# A nanobody against a DUF3194 protein, swap by swap

The surface we are looking at is mostly helical, a mix of aromatic, aliphatic and charged side chains with a loop at its edge. It belongs to a DUF3194 domain-containing protein from Methanobacteriaceae, and the binder covering it is a nanobody.

Here is the target: MKKLKSLNQEELDEISDFLSSTAIDYILSKVSSKELLDIDVNIEISYKTELDVDMSIALDFDEFSSCNNELINQTIDISLSALDSFLDSYRE

And here is the starting nanobody: QVQLQESGGGLVQAGGSLRLSCAASGNTSLIYDMGWYRQAPGKEREFVAAIYYGDITNYADSVKGRFTISRDNAKNTVYLQMNSLKPEDTAVYYCASNGGQYWGQGTQVTVSS

The two are predicted to dock like this:
Amino acid sequence: MKKLKSLNQEELDEISDFLSSTAIDYILSKVSSKELLDIDVNIEISYKTELDVDMSIALDFDEFSSCNNELINQTIDISLSALDSFLDSYRE
Amino acid sequence: QVQLQESGGGLVQAGGSLRLSCAASGNTSLIYDMGWYRQAPGKEREFVAAIYYGDITNYADSVKGRFTISRDNAKNTVYLQMNSLKPEDTAVYYCASNGGQYWGQGTQVTVSS
């Protein structure tokens, strides 16, 4: 596994934007936009000795929606898997 | 600004195949993922397939095993290979990116029995 180069804030913002876009796309592929009232994707990134990404998602459905935690876990898994490939352009 | 343009739609007999293309232009660095939705008359638009970074794919249950999504990054183009077509696949197919932030104008696919 190749090591990540040093990342500046603009590059960290790009990673955050990528994760958010991927997560929203996956969620909208699984639920109707009419049932989903809001998507809140929170991404915390730190780069001290290694890249540390903490991703959390909150979904707000209409009053009859019931499938939430499984979708959130799947979305995070897909987003982090895609991130591994996205990071190839930042490896030395 | 990103523009998406679909092509490859048409009329085909049941059991046949079609390949749809979606070419992206403009500021394509803003595109992380691409996919396909479809809408039949009188129905809501529904998800068909998406391809994410790293060639991770996602398919609706109704098309798994029959449709294949792929990408040519050098051409900024995504393809949908549709095999074993059924009359139920008749719809306008829309290319979309980033969860529907950008949409194409759609291409008609008609599957006759």
């Amino acid at each position: 596994m190749k090591k990540l180069k040093s990342l500046n804030q603009e590059e960290l913002d790009e990673i955050s934007d990528f994760l958010s876009s991927t997560a929203i796309d996956y969620i909208l592929s699984k639920v109707s936009s009419k049932e989903l009232l809001d998507i809140d994707v929170n991404i915390e990134i730190s780069y001290k000795t290694e890249l540390d990404v903490d991703m959390s998602i909150a979904l707000d459905f209409d009053e009859f929606s019931s499938c939430n935690n499984e979708l959130i876990n799947q979305t995070i898994d897909i987003s982090l898997s895609a991130l591994d490939s996205f990071l190839d352009s930042y490896r030395e | 600004q990103v523009q998406l343009q679909e092509s490859g739609g048409g009329l085909v007999q049941a059991g046949g195949s079609l390949r749809l293309s979606c070419a992206a232009s403009g500021n394509t660095s803003l595109i992380y993922d691409m996919g396909w939705y479809r809408q039949a008359p009188g129905k809501e638009r529904e998800f068909v397939a998406a391809i994410y970074y790293g060639d991770i794919t996602n398919y609706a249950d109704s098309v798994k095993g029959r449709f294949t999504i792929s990408r040519d990054n050098a051409k900024n183009t995504v393809y949908l290979q549709m095999n074993s077509l059924k009359p139920e696949d008749t719809a306008v197919y829309y290319c979309a990116s980033n969860g529907g932030q950008y949409w194409g104008q759609g291409t008609q696919v008609t599957v006759s029995s």

Every structure and every effect on binding here is computed, not measured. Numbering runs sequentially along each chain, without an antibody scheme. Swaps are always in the binder, and each candidate is built on and compared with the best so far, the working design.

## 1. L30R, Y32W and D33T

We begin in CDR1. L30 has no steady contact, Y32 rests on the target's F18, S21 and F86, and D33 sits against the target's D25, acid beside acid.

We ask how this variant binds, and the prediction is a gain, so it becomes the working design. R30 forms a salt bridge with the target's D17, W32 extends the tyrosine's reach to E14 and D17, and T33 touches D25 without a like charge. All are plausible contributors, and we cannot separate them.

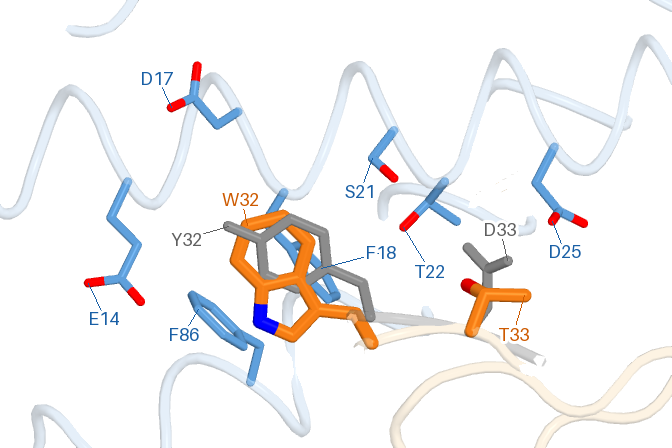
Y32W and D33T near the target's D17, F18, D25 and F86, with old side chains gray, new ones orange and target residues blue. Only one of the repeated predictions is pictured each time, with dashes for its possible hydrogen bonds; the text follows the consensus of the predictions, so the two can differ.

## 2. A50K and Y53F

In CDR2, A50 only grazes the target's D25, while Y53 lies against its F18, S85 and F86.

Together, these swaps weaken predicted binding. K50 makes a salt bridge with D25 and F53 keeps the tyrosine's partners, but the binder's N58 loses contact with the target's Y26. Burying a lysine or dropping the hydroxyl may cost more than the bridge returns.

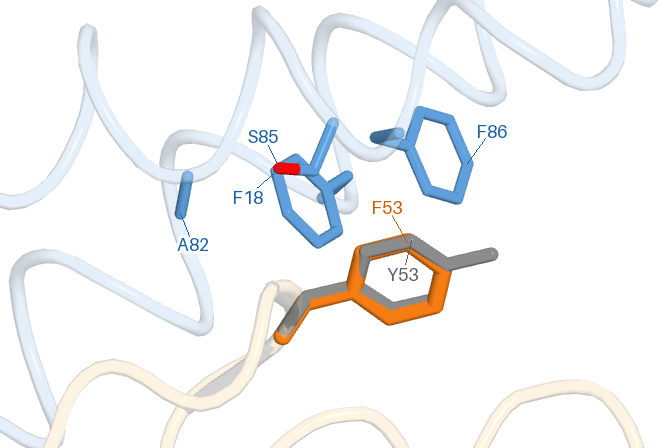
Y53F beside the target's F18, A82, S85 and F86.

## 3. R30N and N98V

R30 pairs with the target's D17, and N98, in CDR3, brushes its S21 and D25.

Modelled binding deteriorates against the working design. N30 has no steady partner and V98 stays marginal, so the missing salt bridge is the likeliest explanation.

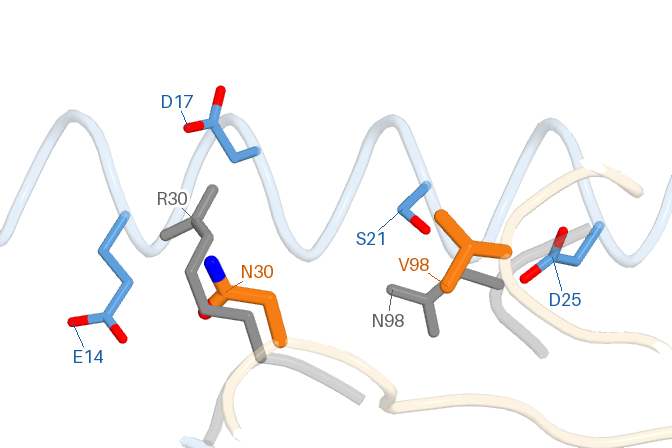
N98V and R30N with the target's E14, D17, S21 and D25.

## 4. G99R and G100L

Of these CDR3 glycines, G99 hydrogen-bonds through its backbone to the target's D25, and G100 makes no lasting contact.

There is reason to expect stronger binding, and both swaps are carried forward. R99 keeps the backbone bond, lies along the target's S21 and I24, and hydrogen-bonds to S21, while L100 meets L28. The binder's T33 gains a hydrogen bond to D25 and its I56 reaches I78, though its Y52 leaves D25. The new side chains probably help by covering helix surface that glycine leaves bare.

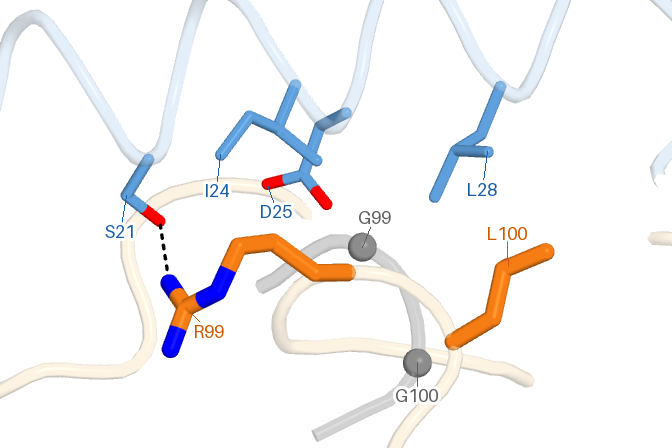
G99R and G100L along the target's S21, I24, D25 and L28.

## 5. Y52W and Y53M

Back in CDR2, Y52 touches the target's Y26 and I78, and Y53 its F18, S85 and F86.

Introduced into this binder, the pair is predicted to impair binding. W52 spreads across T22, D25, Y26 and S29 and bonds to the T22 backbone, but gives up I78. M53 loses S85, and the binder's R99 loses its bond to S21. Despite added contacts at the binder's N58, the tyrosines seem to fit better.

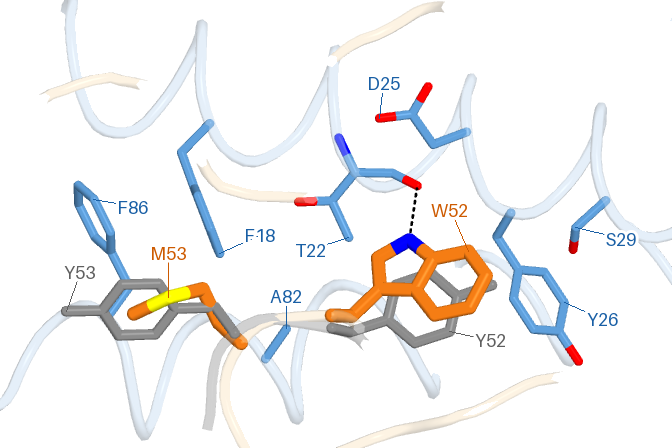
Y52W and Y53M among the target's F18, T22, Y26 and F86.

## 6. Y52M and Y53L

The same tyrosines, one on the target's Y26 and I78 and the other on its F18, S85 and F86, now both become aliphatic.

My read of the prediction is a probable loss in affinity. M52 retains only Y26, while L53 keeps the old partners. Being hydrophobic is apparently not enough, and ring shape or the hydroxyls may matter.

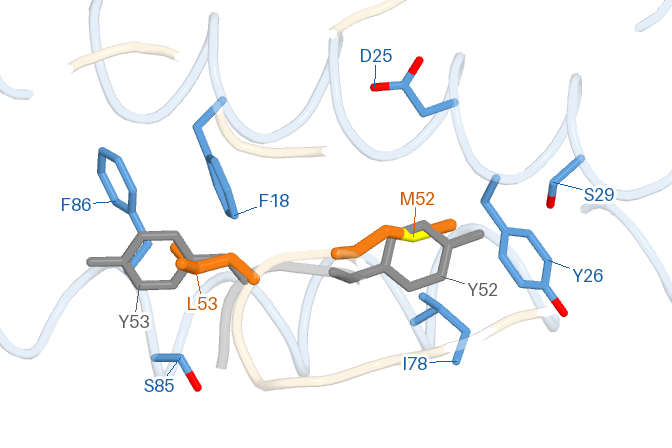
Y53L and Y52M facing the target's F18, Y26, I78 and F86.

## 7. M34V and N58D

M34, in CDR1, has no steady target contact. N58, in CDR2, hydrogen-bonds to the target's S29 and K30.

The computed result for this variant is a gain in binding, and it becomes the working design. D58 trades those bonds for a salt bridge with K30. The binder's R30 also settles against D17, and its Y52 against T22. Charge pairing is the natural explanation, though V34, still without a contact, could act indirectly.

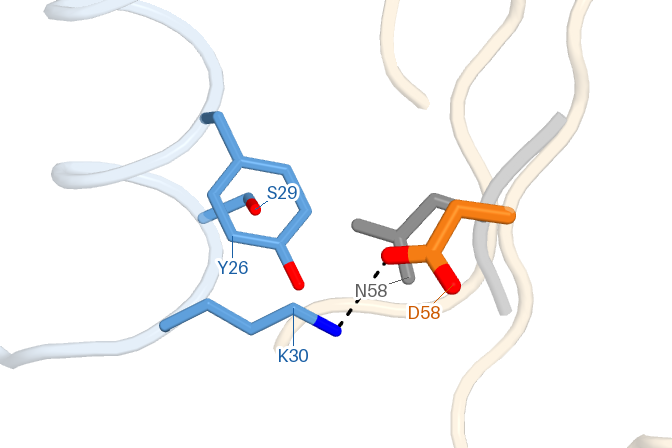
N58D next to the target's Y26, S29 and K30.

## 8. G54A, I56K and D58F

All three sit in CDR2. G54 skims the target's S85, I56 nestles against I78, S81 and A82, and D58 pairs with K30.

This set weakens predicted binding sharply. A54 changes little, K56 has no steady contact, and F58 finds Y26 and I78 but cannot form the bridge. Giving up both a hydrophobic contact and a charge pair probably explains the drop.

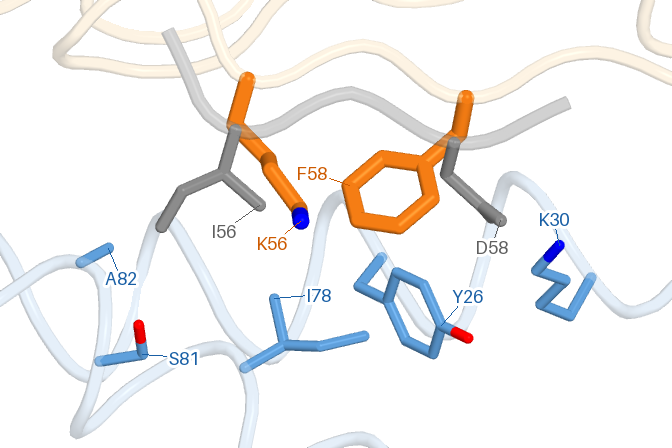
D58F and I56K near the target's Y26, K30, I78 and A82.

## 9. W32V, Y52H and D58V

W32 covers the target's E14, D17, F18, S21 and F86. Y52 meets T22, Y26 and I78, and D58 bridges to K30.

Predicted binding falls far below the working design. The binder cannot be placed reliably, so we have no new contacts to read. Shrinking both aromatics while removing the acid may take away too much support.

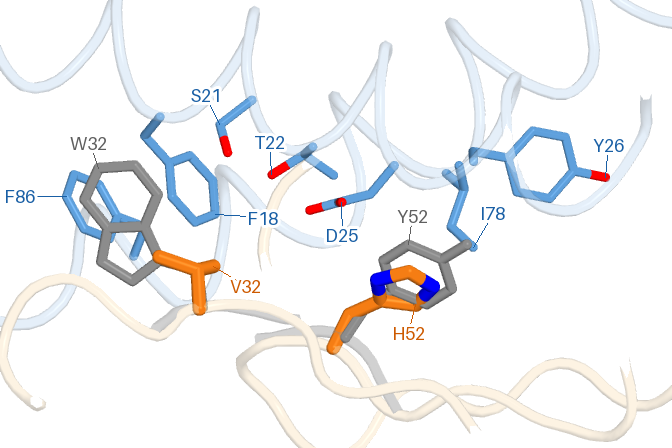
Y52H and W32V, laid onto the earlier design's pose, by the target's F18, T22, Y26 and F86.

## 10. R30K, Y52T and R99Q

R30 now bridges to the target's E14 as well as D17. Y52 touches T22, Y26 and I78, and R99 engages S21, I24 and D25.

We should expect weaker binding here. K30 pairs with D17 alone, T52 scarcely reaches the target, and the binder's I56 loses I78. Q99 stays well connected, even adding a hydrogen bond to D25, so I suspect the other swaps.

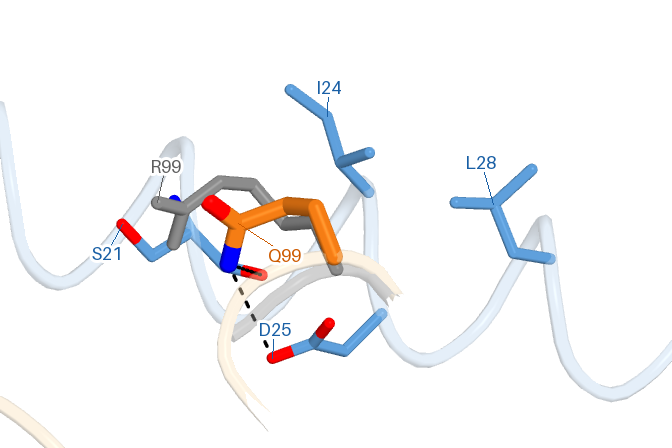
R99Q against the target's S21, I24, D25 and L28.

## 11. Y52E and R99A

Again we start from Y52 on the target's T22, Y26 and I78, and R99 along its S21, I24 and D25.

In this binder, the swaps severely impair modelled binding. E52 makes only glancing contacts, and A99 keeps I24 and the backbone bond to D25 but loses S21. The binder's framework E44 also loses its salt bridge to the target's K34. An acid in place of a ring, close to D25, is plausibly a poor match.

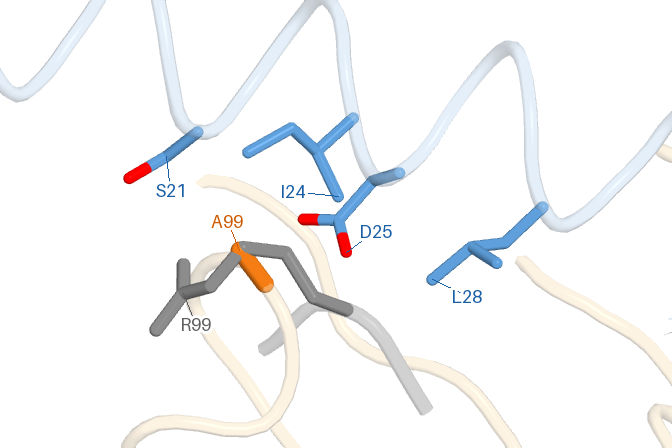
R99A beside the target's S21, I24, D25 and L28.

## 12. Y52N and I56L

Y52 and I56 share the target's I78, with Y52 also on T22 and Y26, and I56 on S81 and A82.

I read the prediction as a large loss in affinity. No trustworthy pose emerges. Losing the ring could be enough, but leucine's different branching may matter too.

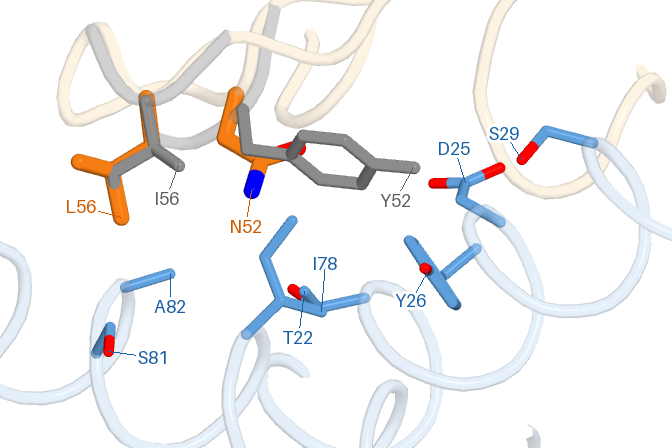
Y52N and I56L, laid onto the earlier design's pose, near the target's T22, Y26, I78 and A82.

## 13. T33N and I56A

T33 touches and hydrogen-bonds to the target's D25, while I56 leans on I78, S81 and A82.

For binding, the prediction is a steep loss, with no dependable placement of the binder. Alanine probably cannot fill isoleucine's space, though the asparagine may share the blame.

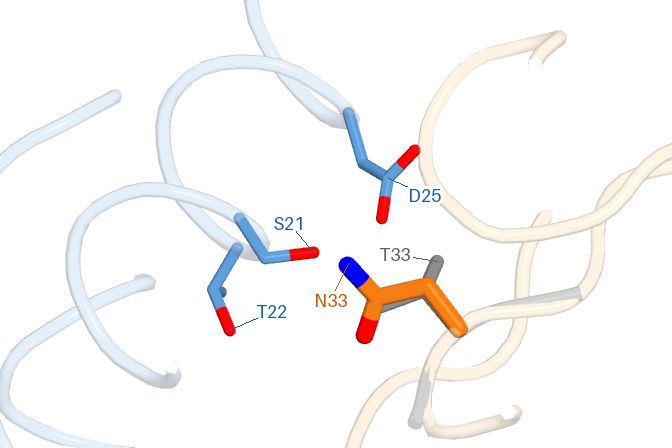
T33N, laid onto the earlier design's pose, with the target's S21, T22 and D25.

## 14. W32Y, D58N and R99A

W32 spans the target's E14, D17, F18, S21 and F86, D58 pairs with K30, and R99 engages S21, I24 and D25.

The combination weakens computed binding. Y32 misses E14 and D17, N58 returns to hydrogen bonds with S29 and K30, and A99 loses S21. These retreats probably add up. The drop is smaller than in candidate 11, which also has R99A, hinting that Y52E is costly there.

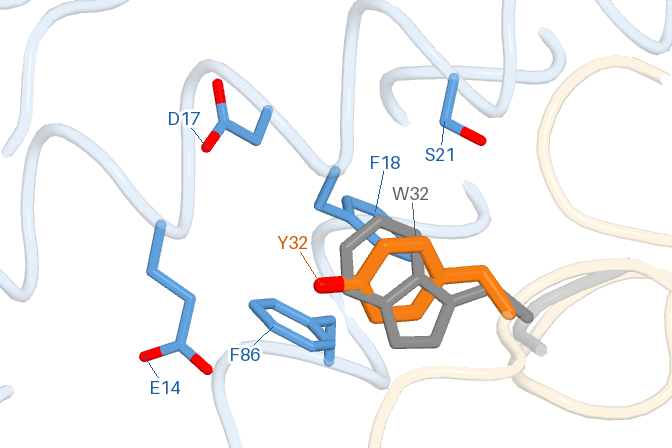
W32Y over the target's E14, D17, F18, S21 and F86.

## 15. W32Y and T33H

W32 covers the patch around the target's F18, and its neighbor T33 bonds to the target's D25.

Predicted binding slips below the working design. Y32 loses E14 but hydrogen-bonds to D17, and H33 keeps a bond to D25 while adding S21 and T22. The binder's R99 trades its S21 bond for links to D17 and S20. With so much gained, the contacts do not readily explain the loss.

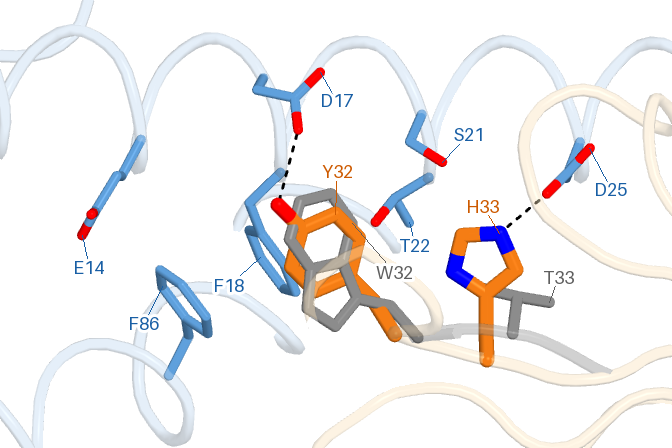
W32Y and T33H near the target's D17, F18, S21 and D25.

## 16. W32M, Y53V and D58I

W32 and Y53 both press on the target's F18 and F86, and D58 pairs with its K30.

There is reason to expect much weaker binding. The pose is too uncertain to interpret, but removing both rings from the phenylalanine patch, along with the salt bridge, is a plausible cause.

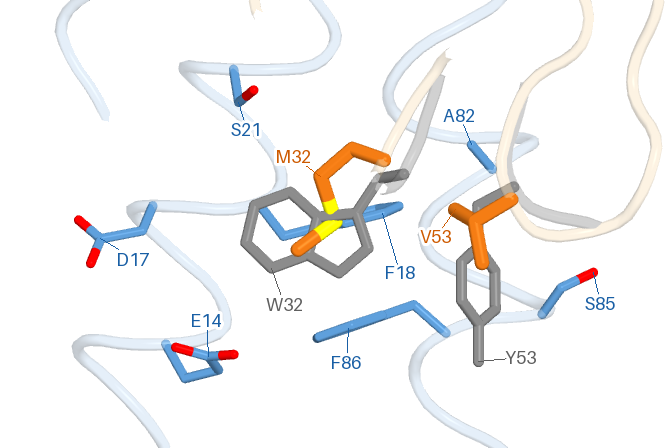
W32M and Y53V, laid onto the earlier design's pose, by the target's F18, S85 and F86.

## 17. W32Y, T57I and R99A

W32 reaches from the target's F86 to E14 and D17. T57, in CDR2, has no steady contact, and R99 lies along S21, I24 and D25.

Once introduced, these swaps are predicted to impair binding. Y32 again misses the acids, A99 loses S21, and I57 finds no partner. The binder's R30 also loses its bridge to D17. The reduced coverage of this helix probably accounts for it.

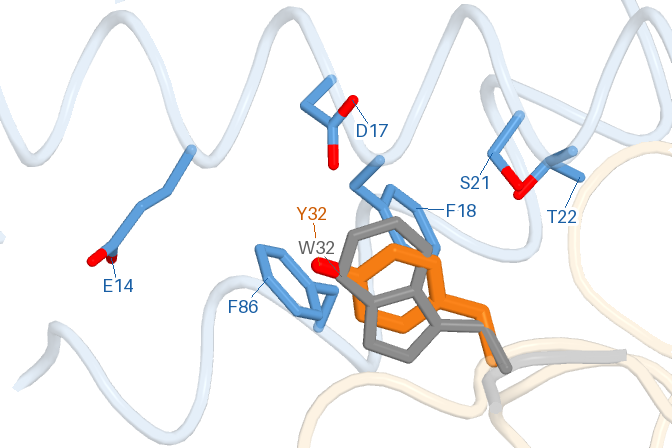
W32Y with the target's E14, D17, F18 and F86.

## 18. I56M, N98K and L100P

I56 sits on the target's I78, S81 and A82, N98 hardly reaches D25, and L100 touches L28.

My reading is a large predicted loss in affinity. M56 gives up I78, and P100 has no steady contact, although K98 picks up D25 and L28. The binder's R99 now bonds to S21 only through backbone. Proline may distort CDR3, and methionine may fit less snugly.

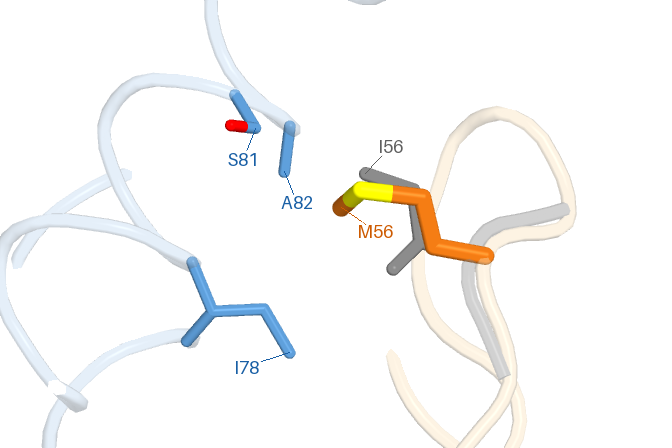
I56M against the target's I78, S81 and A82.

## What this target wants

The best design is candidate 7, carrying L30R, Y32W, D33T, M34V, N58D, G99R and G100L. It has a confidently modelled interface and is predicted to bind far better than the start.

Its sequence is: QVQLQESGGGLVQAGGSLRLSCAASGNTSRIWTVGWYRQAPGKEREFVAAIYYGDITDYADSVKGRFTISRDNAKNTVYLQMNSLKPEDTAVYYCASNRLQYWGQGTQVTVSS

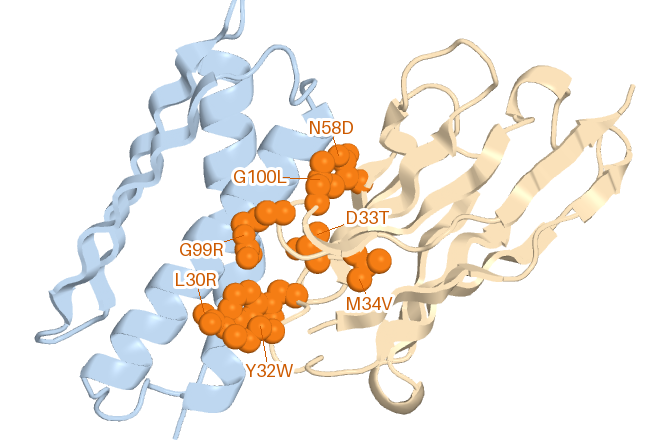
The whole final complex, target pale blue and binder pale orange, with side chains that differ from the start as orange spheres.

Since swaps always come in groups, each preference is an inference. The predictions favor large aromatics at the core: the binder's W32 and Y53 over the target's F18 and F86, and its Y52 against T22, Y26 and I78. Beside them they favor isoleucine at 56, where every candidate with a replacement fares far worse.

Around that core, they favor complementary charge, with the binder's R30 facing E14 and D17, its D58 facing K30, and its unchanged E44 facing K34. Opposite the target's D25, they favor a small, neutral hydrogen-bonding threonine at 33. In CDR3, they favor a long side chain at 99 along S21 and I24, and leucine at 100 on L28.

They disfavor shrinking the aromatics, crowding D25 with acids, and putting hydrophobic residues at 58. Nor do they reliably reward an extra contact when it comes at the expense of the existing fit.